The target is the tail terminator protein.

Target sequence: MAQRLEFHNKLVEALGSRNVYFQPPESVQLTYPCIVYERSRADSKFGDNTNWMYTPRYSVTLISRNPDEPVLDVLADMPMSTFERHFVSHNLHHDVFNIYQGV

Starting minibinder sequence: SVAEAQSRVLSDKELAAVLKDIVKEMRKGGRPGWVNPLLYEKDGKTYVEFDMARRNIDSDNPNDFEYEDFDFQVEGVTEAALEALAKELNQ

Structure prediction before any mutation:
Amino acid sequence: MAQRLEFHNKLVEALGSRNVYFQPPESVQLTYPCIVYERSRADSKFGDNTNWMYTPRYSVTLISRNPDEPVLDVLADMPMSTFERHFVSHNLHHDVFNIYQGV
Amino acid sequence: SVAEAQSRVLSDKELAAVLKDIVKEMRKGGRPGWVNPLLYEKDGKTYVEFDMARRNIDSDNPNDFEYEDFDFQVEGVTEAALEALAKELNQ
């Protein structure tokens, strides 16, 4: 669906690089800073199919060695964006947002 | 061709055949990639969105991937069958 690719391109623009990955397998090596995002299971295909396609929701994670990436402000300011959590794993900062993409 | 498949309603077997051909072409020459198919409904019709990521052959960065989506109208495709197919395609 063209709306996911449009959302993907918005993330590329926000990050300023092509290091944006949609649901990559664990074998894919990431280049940091990067954004990894996935469809939220809560809003995906587990409910009534007609309702789930109405407002797609994505879990969007910025991963970087720098805790103060400028893209964080861009992600926070996106329409229907909610910051969820921050954590550090293997010296990488993770900032997780839930973002709804309208139809 | 993909265009021909997009002009009609596919059964689960026809969908599997089309997606396997797409993945075979994507991986030609050992090109890395992965796929994420998704079942959805719109206007009373059932579709599969087939998201494909493949390495950008024009880039020196081995982690530079291009993304492409295909939509197919389907009939008789279940989420369980699509999940099984996705695992097979990502092997």
């Amino acid at each position: 669906m063209a709306q996911r690719l449009e959302f993907h391109n918005k993330l590329v623009e926000a990050l300023g690089s092509r290091n944006v990955y949609f649901q990559p397998p664990e074998s894919v090596q990431l280049t940091y800073p990067c954004i990894v995002y996935e469809r939220s299971r809560a809003d995906s295909k587990f409910g009534d199919n007609t309702n789930w396609m109405y407002t797609p929701r994505y879990s969007v994670t910025l991963i970087s060695r720098n805790p103060d990436e400028p893209v964080l402000d861009v992600l926070a300011d996106m329409p229907m964006s909610t910051f969820e959590r921050h954590f550090v794993s293997h010296n990488l900062h993770h900032d997780v947002f839930n973002i709804y993409q309208g139809v | 061709s993909v265009a021909e498949a997009q002009s009609r309603v596919l059964s689960d077997k026809e969908l599997a055949a089309v997606l396997k051909d797409i993945v075979k072409e994507m991986r030609k020459g050992g090109r890395p990639g992965w796929v994420n198919p998704l079942l959805y409904e719109k206007d009373g019709k059932t579709y599969v969105e087939f998201d494909m990521a493949r390495r950008n052959i024009d880039s020196d960065n081995p982690n530079d991937f291009e993304y492409e989506d295909f939509d197919f109208q389907v009939e008789g495709v279940t989420e369980a069958a699509l999940e099984a197919l996705a695992k097979e395609l990502n092997q």

All structures and binding changes described here are computational predictions, not experimental observations.

## Round 1: E49->K

Q: Binder E49, on strand 2, forms salt bridges with target R4 and R39. What does reversing its charge do?

A: Predicted affinity is about the same, so the starting design remains the parent sequence. K49 only grazes target R39, suggesting that these bridges add little here.

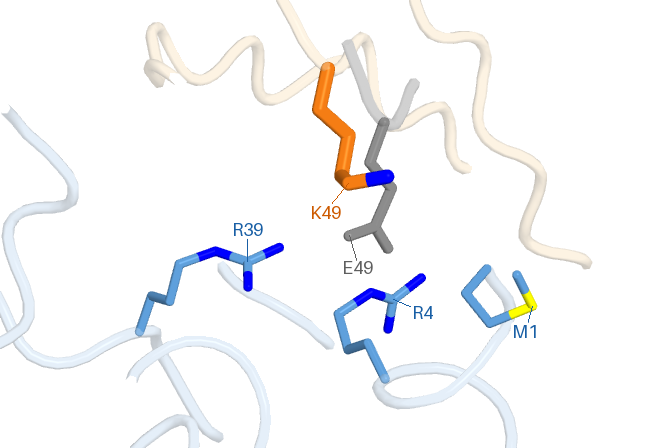
E49->K, with the old side chain gray, the new one orange, and target M1, R4 and R39 blue. Throughout, dashed lines are the polar contacts of just the one model drawn; some don't hold up in repeat predictions, and the text doesn't count them.

## Round 2: W34->I

Q: Binder W34, on strand 1, rests against target P24, P25 and V28 and hydrogen-bonds to the backbone of F22 and Q23. How does isoleucine compare?

A: The calculation strongly disfavors it and finds no reliable bound arrangement. Isoleucine probably cannot replace the indole's broad face and hydrogen-bond donor.

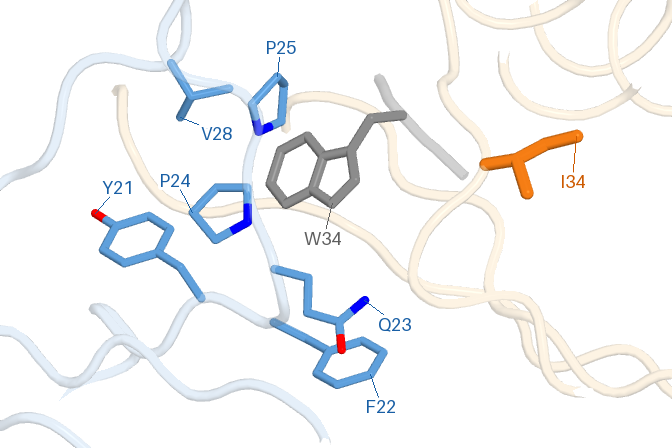
W34->I, overlaid on the parent's pose, with target Y21, F22, Q23, P24, P25 and V28.

## Round 3: Y67->W

Q: Binder Y67, on strand 3, contacts target H8, Y21 and F22 and hydrogen-bonds to the F22 backbone. What happens with a larger ring?

A: Predicted affinity decreases, and the binder's placement becomes uncertain. Tryptophan may be too bulky for this site.

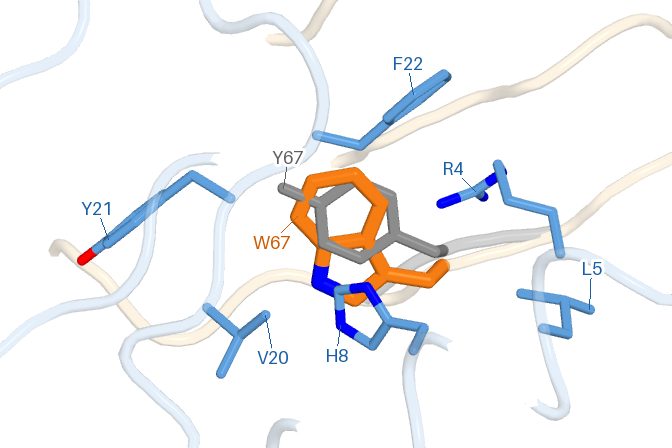
Y67->W near target H8, Y21 and F22.

## Round 4: D69->F

Q: Binder D69, on strand 3, pairs with target R4, touches L5 and hydrogen-bonds to the M1 backbone. How does phenylalanine fare?

A: The mutation is computed to be neutral. F69 lies against target M1 and L5, so nonpolar contact may offset the lost polar bonds.

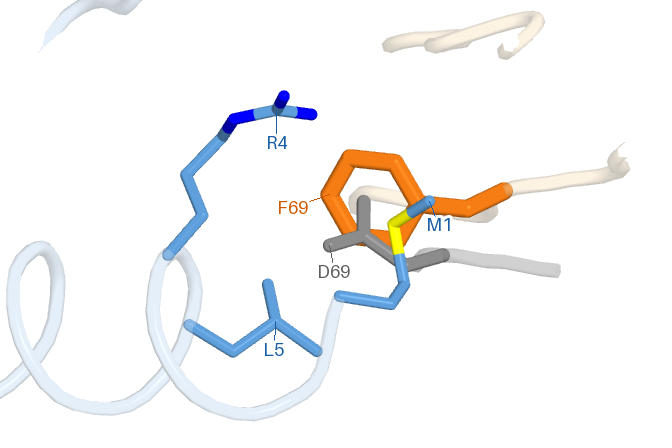
D69->F with target M1, R4 and L5.

## Round 5: N36->F

Q: Binder N36, on strand 1, sits against target F22 and Q23, hydrogen-bonding to the latter. What if a ring replaces its amide?

A: This is computed to be unfavorable, with no dependable model of the complex. Phenylalanine adds bulk and lacks a hydrogen-bonding group, and either could matter.

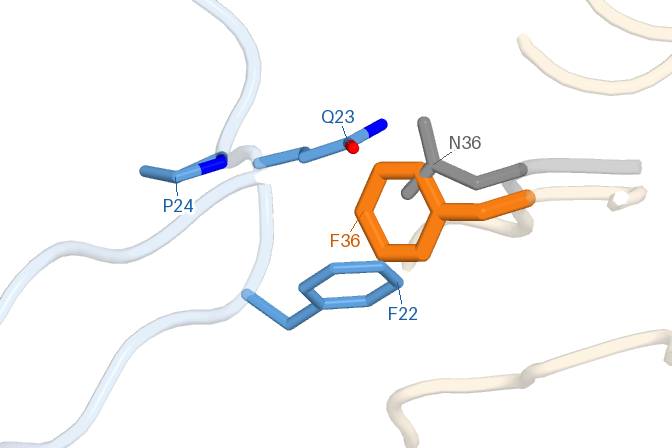
N36->F beside target F22, Q23 and P24.

## Round 6: F65->L

Q: Binder F65, on strand 3, leans on target Y21 and V28 while its backbone hydrogen-bonds to target R18. What does leucine do here?

A: The calculation disfavors it and cannot place the binder reliably. Leucine is also hydrophobic, so shape seems to count.

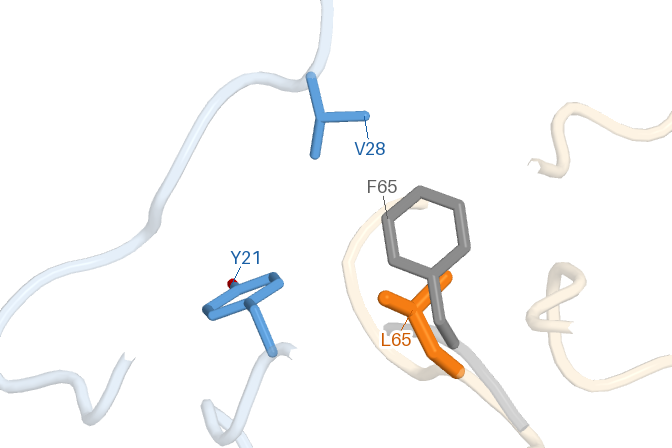
F65->L with target Y21 and V28.

## Round 7: N56->A

Q: Binder N56, in a loop, only brushes target R18. Does trimming it matter?

A: Predicted affinity holds steady. A56 is just as marginal a neighbor of target R18, so the amide apparently contributes little.

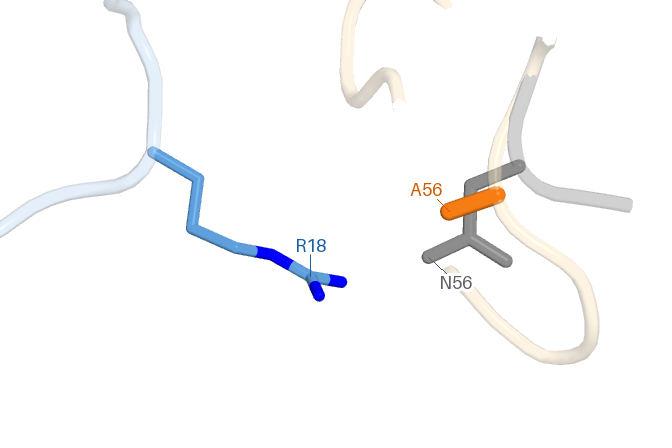
N56->A near target R18.

## Round 8: E41->A

Q: Binder E41, on strand 1, has no consistent partner on the target. What follows from removing its charge?

A: Computed binding is essentially unchanged. A41 scarcely reaches target N49, as expected of a peripheral position.

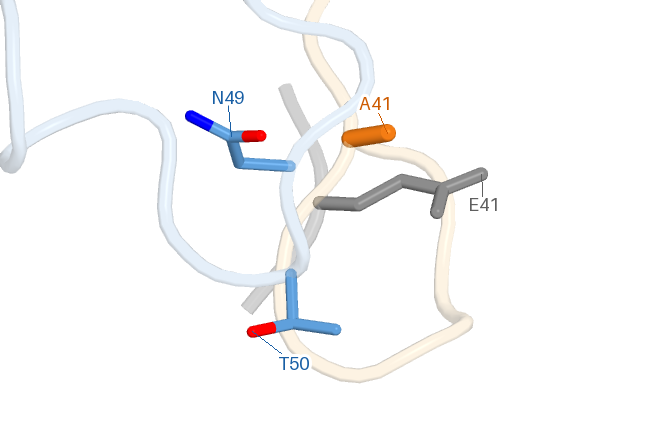
E41->A near target N49 and T50.

## Round 9: N63->I

Q: Binder loop residue N63 touches target Q29 and hydrogen-bonds to target T31, to the Q29 backbone and, through its own backbone, to Y21. How does isoleucine fare?

A: Predicted affinity decreases, and the bound arrangement is unresolved. A branched, nonpolar side chain probably suits these polar partners poorly.

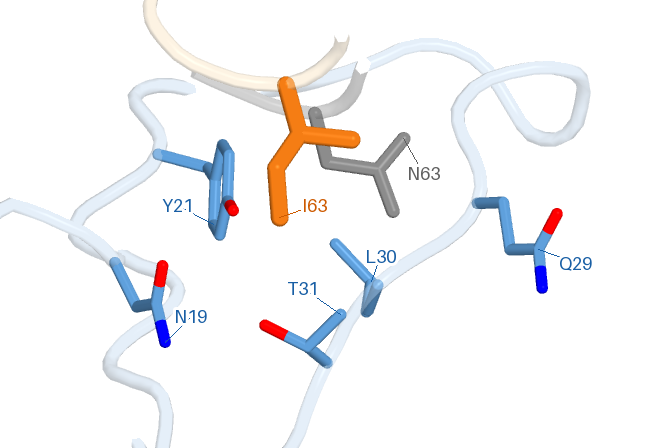
N63->I with target Y21, Q29 and T31.

## Round 10: E66->Q

Q: Binder E66, on strand 3, makes only glancing contact with target R18. What does neutralizing it do?

A: The calculation shows no real preference. Q66 still skims target R18. Binder L38 and Y40 gain contact with target F22 and Y54, respectively, without evident benefit.

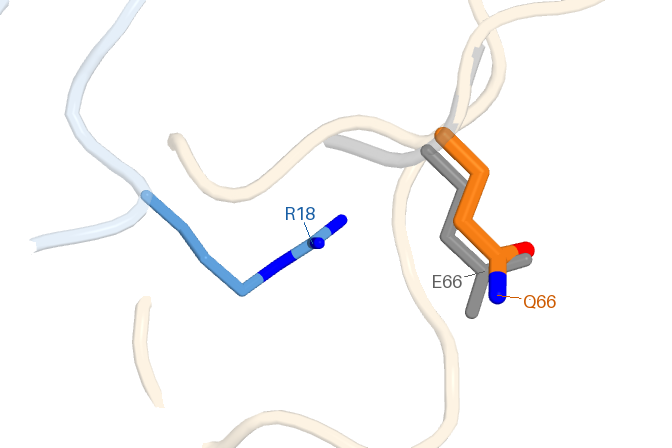
E66->Q near target R18.

## Round 11: N36->Y

Q: Binder N36 contacts target F22 and hydrogen-bonds to Q23. What about a ring that carries a hydroxyl?

A: Tyrosine is disfavored by the calculation, which gives no trustworthy placement. Since phenylalanine behaves alike, a large ring seems a poor substitute for this compact amide.

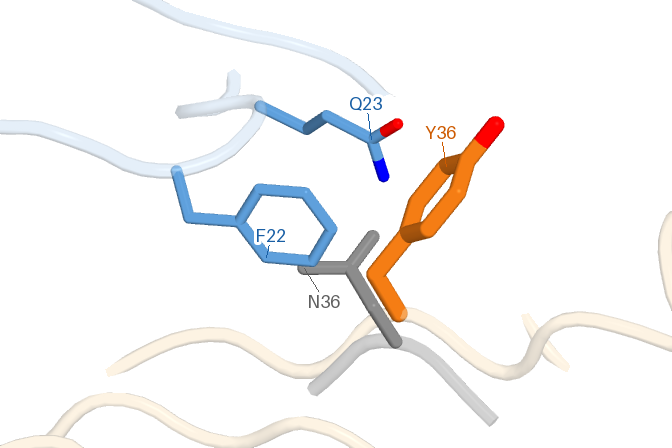
N36->Y beside target F22 and Q23.

## Round 12: F65->H

Q: The ring of binder F65 meets target Y21 and V28. How does a smaller, more polar ring compare?

A: Predicted affinity stays about level. H65 keeps the backbone hydrogen bond to target R18 but loses the side-chain packing. A flat ring may be what matters, though the contacts do not explain why histidine outperforms leucine.

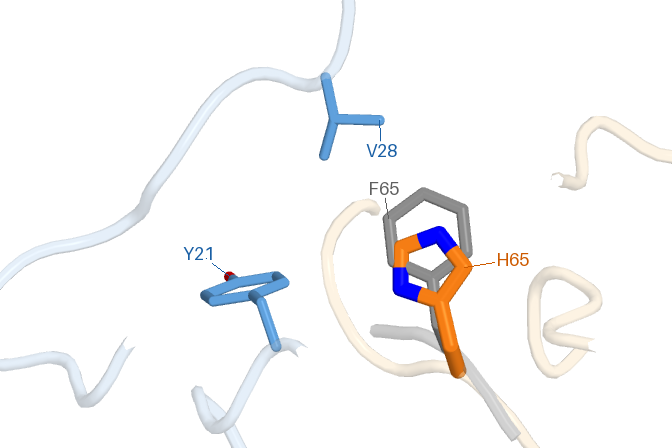
F65->H with target Y21 and V28.

## Round 13: E66->V

Q: Binder E66 hardly reaches target R18. What happens with valine in its place?

A: Predicted affinity increases, and E66->V enters the parent sequence. The contacts do not explain this: V66 only grazes target R18, binder W34 loses its bond to target Q23, and binder E49 loses its bridge to target R4. Glutamine also removes the charge, to no effect, so valine's preference for strands is a likelier cause.

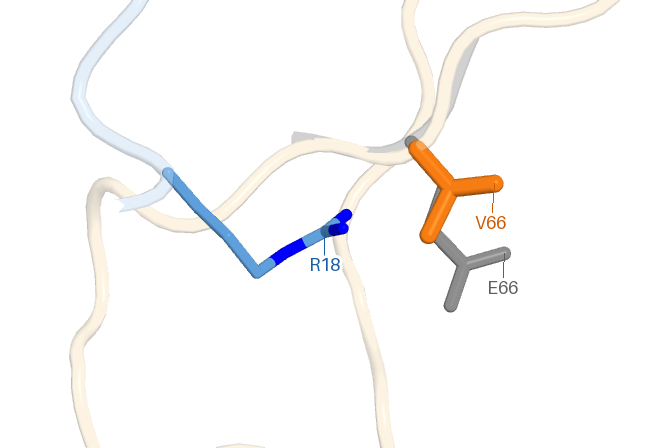
E66->V near target R18.

## Round 14: E49->W

Q: Binder E49 now pairs only with target R39. What does a large aromatic do there?

A: The mutation is computed to be unfavorable. W49 spreads over target M1, R4 and F22, but the salt bridge goes, as does a hydrogen bond from binder Y67 to the target V20 backbone. Because lysine is tolerated in the earlier parent sequence, bulk is a more plausible cause than lost charge.

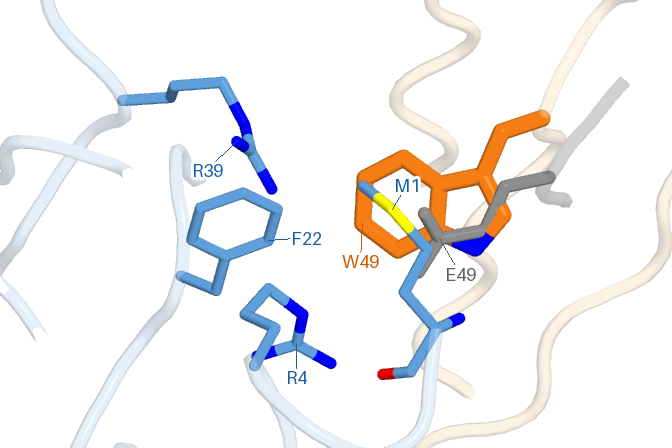
E49->W with target M1, R4, F22 and R39.

## Round 15: Y67->E

Q: Binder Y67 now lies against target H8 and F22 and hydrogen-bonds to the backbone of V20 and F22. What if an acid replaces it?

A: The calculation favors this, and Y67->E joins the parent sequence. E67 keeps contact with target H8 and forms a salt bridge with R4, which probably outweighs losing the ring. Nearby shifts may contribute: binder W34 gains target Y21 and binder N36 bonds to the target Q23 backbone, while binder N63 and F65 shed contacts.

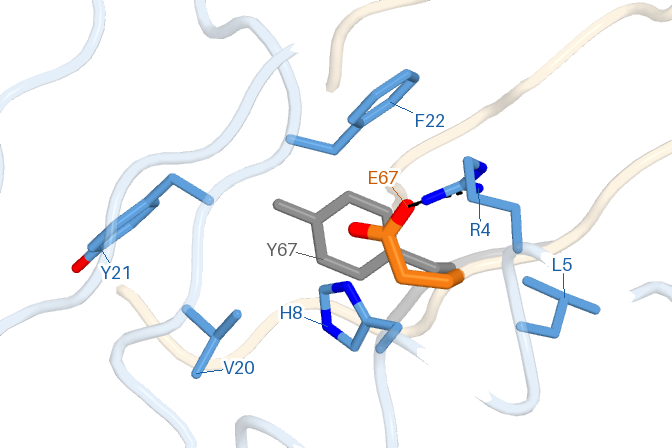
Y67->E with target R4, H8, V20 and F22.

## Round 16: N56->D

Q: Binder N56 sits at the edge of target R18's reach. What does a similarly sized acid do?

A: It is computed to be favorable and is carried forward. D56 forms a salt bridge with target R18. As alanine makes no difference here, the new charge is the likely reason.

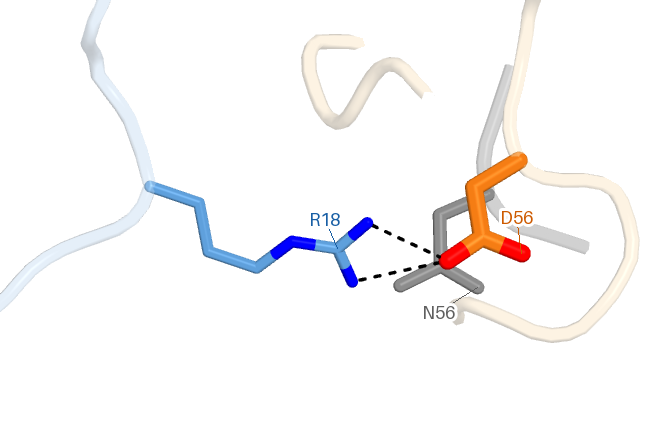
N56->D near target R18.

## Round 17: D69->W

Q: Binder D69 pairs with target R4 and touches L5. How does tryptophan compare?

A: Predicted affinity decreases. W69 contacts target M1 and L5 but gives up the salt bridge. Phenylalanine makes a similar trade at no cost in round 4, so the difference may lie in ring size or the changed parent sequence.

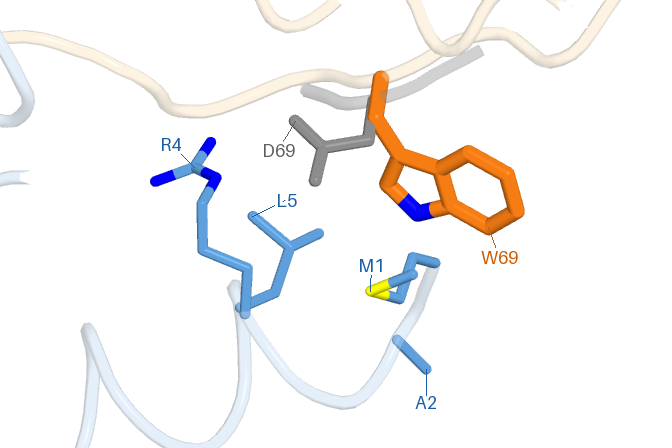
D69->W with target M1, A2, R4 and L5.

## Round 18: D51->W

Q: Binder D51, on strand 2, nestles against target R4 and F22 and forms salt bridges with R4 and R39. What does tryptophan do here?

A: Predicted affinity decreases sharply. W51 still touches target R4 and F22, but the bridges vanish. Binder E49 and D69 lose theirs too, and binder N36 loses its bond to the target Q23 backbone. The ring appears to disrupt the surrounding polar network.

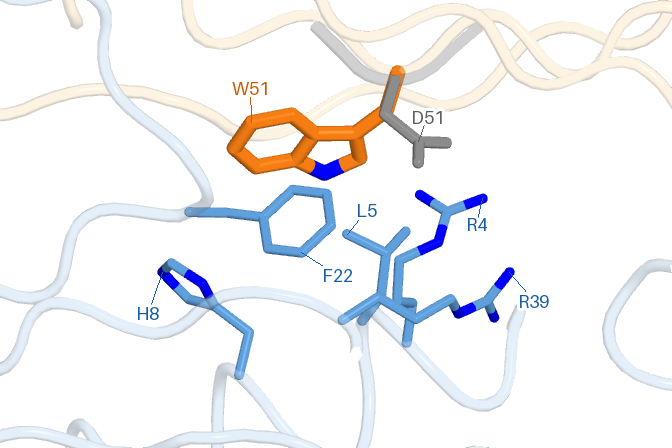
D51->W with target R4, F22 and R39.

## Round 19: N36->A

Q: Binder N36 rests on target F22 and Q23, now hydrogen-bonding to their backbone as well as the Q23 side chain. What does a smaller residue do?

A: Alanine is disfavored by the calculation. It touches the same residues but makes no hydrogen bonds. With small and large replacements both disfavored, the amide's bonding looks important.

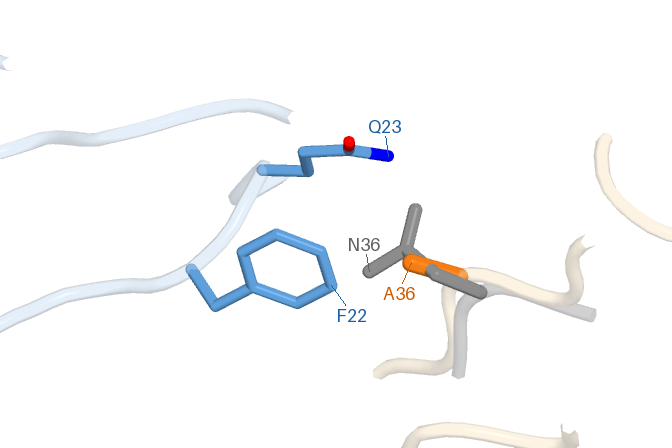
N36->A beside target F22 and Q23.

## The resulting design

The best design carries N56->D + E66->V + Y67->E. Its predicted affinity is far higher than that of the starting design, and its interface is modelled with confidence.

Final sequence: SVAEAQSRVLSDKELAAVLKDIVKEMRKGGRPGWVNPLLYEKDGKTYVEFDMARRDIDSDNPNDFVEEDFDFQVEGVTEAALEALAKELNQ

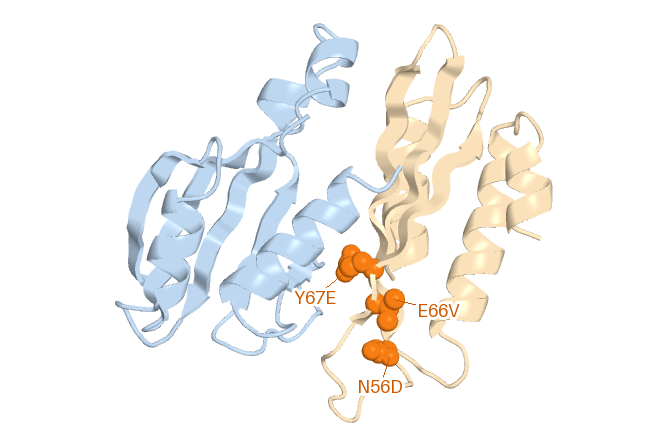
The final complex, with the target pale blue, the binder pale orange and the mutated side chains as orange spheres.

## What this target wants

The predictions favor acids facing the target's arginines. Binder D51 sits between target R4 and R39, binder E67 and D69 also engage R4, and binder D56 and D64 meet target R18. The charge at binder position 49 seems less important.

Along the target stretch from Y21 to T31, they favor specific shapes and hydrogen bonds from the binder: tryptophan at 34, compact amides at 36 and 63, and a flat ring at 65. Valine is preferred at binder position 66, perhaps because it supports the strand.

The calculations argue against tryptophan at binder positions 49, 67, 69 and especially 51, aliphatic replacements for the rings at 34 and 65, and loss of the amides at 36 and 63. Extra nonpolar contact is not predicted to improve binding where it displaces these polar interactions.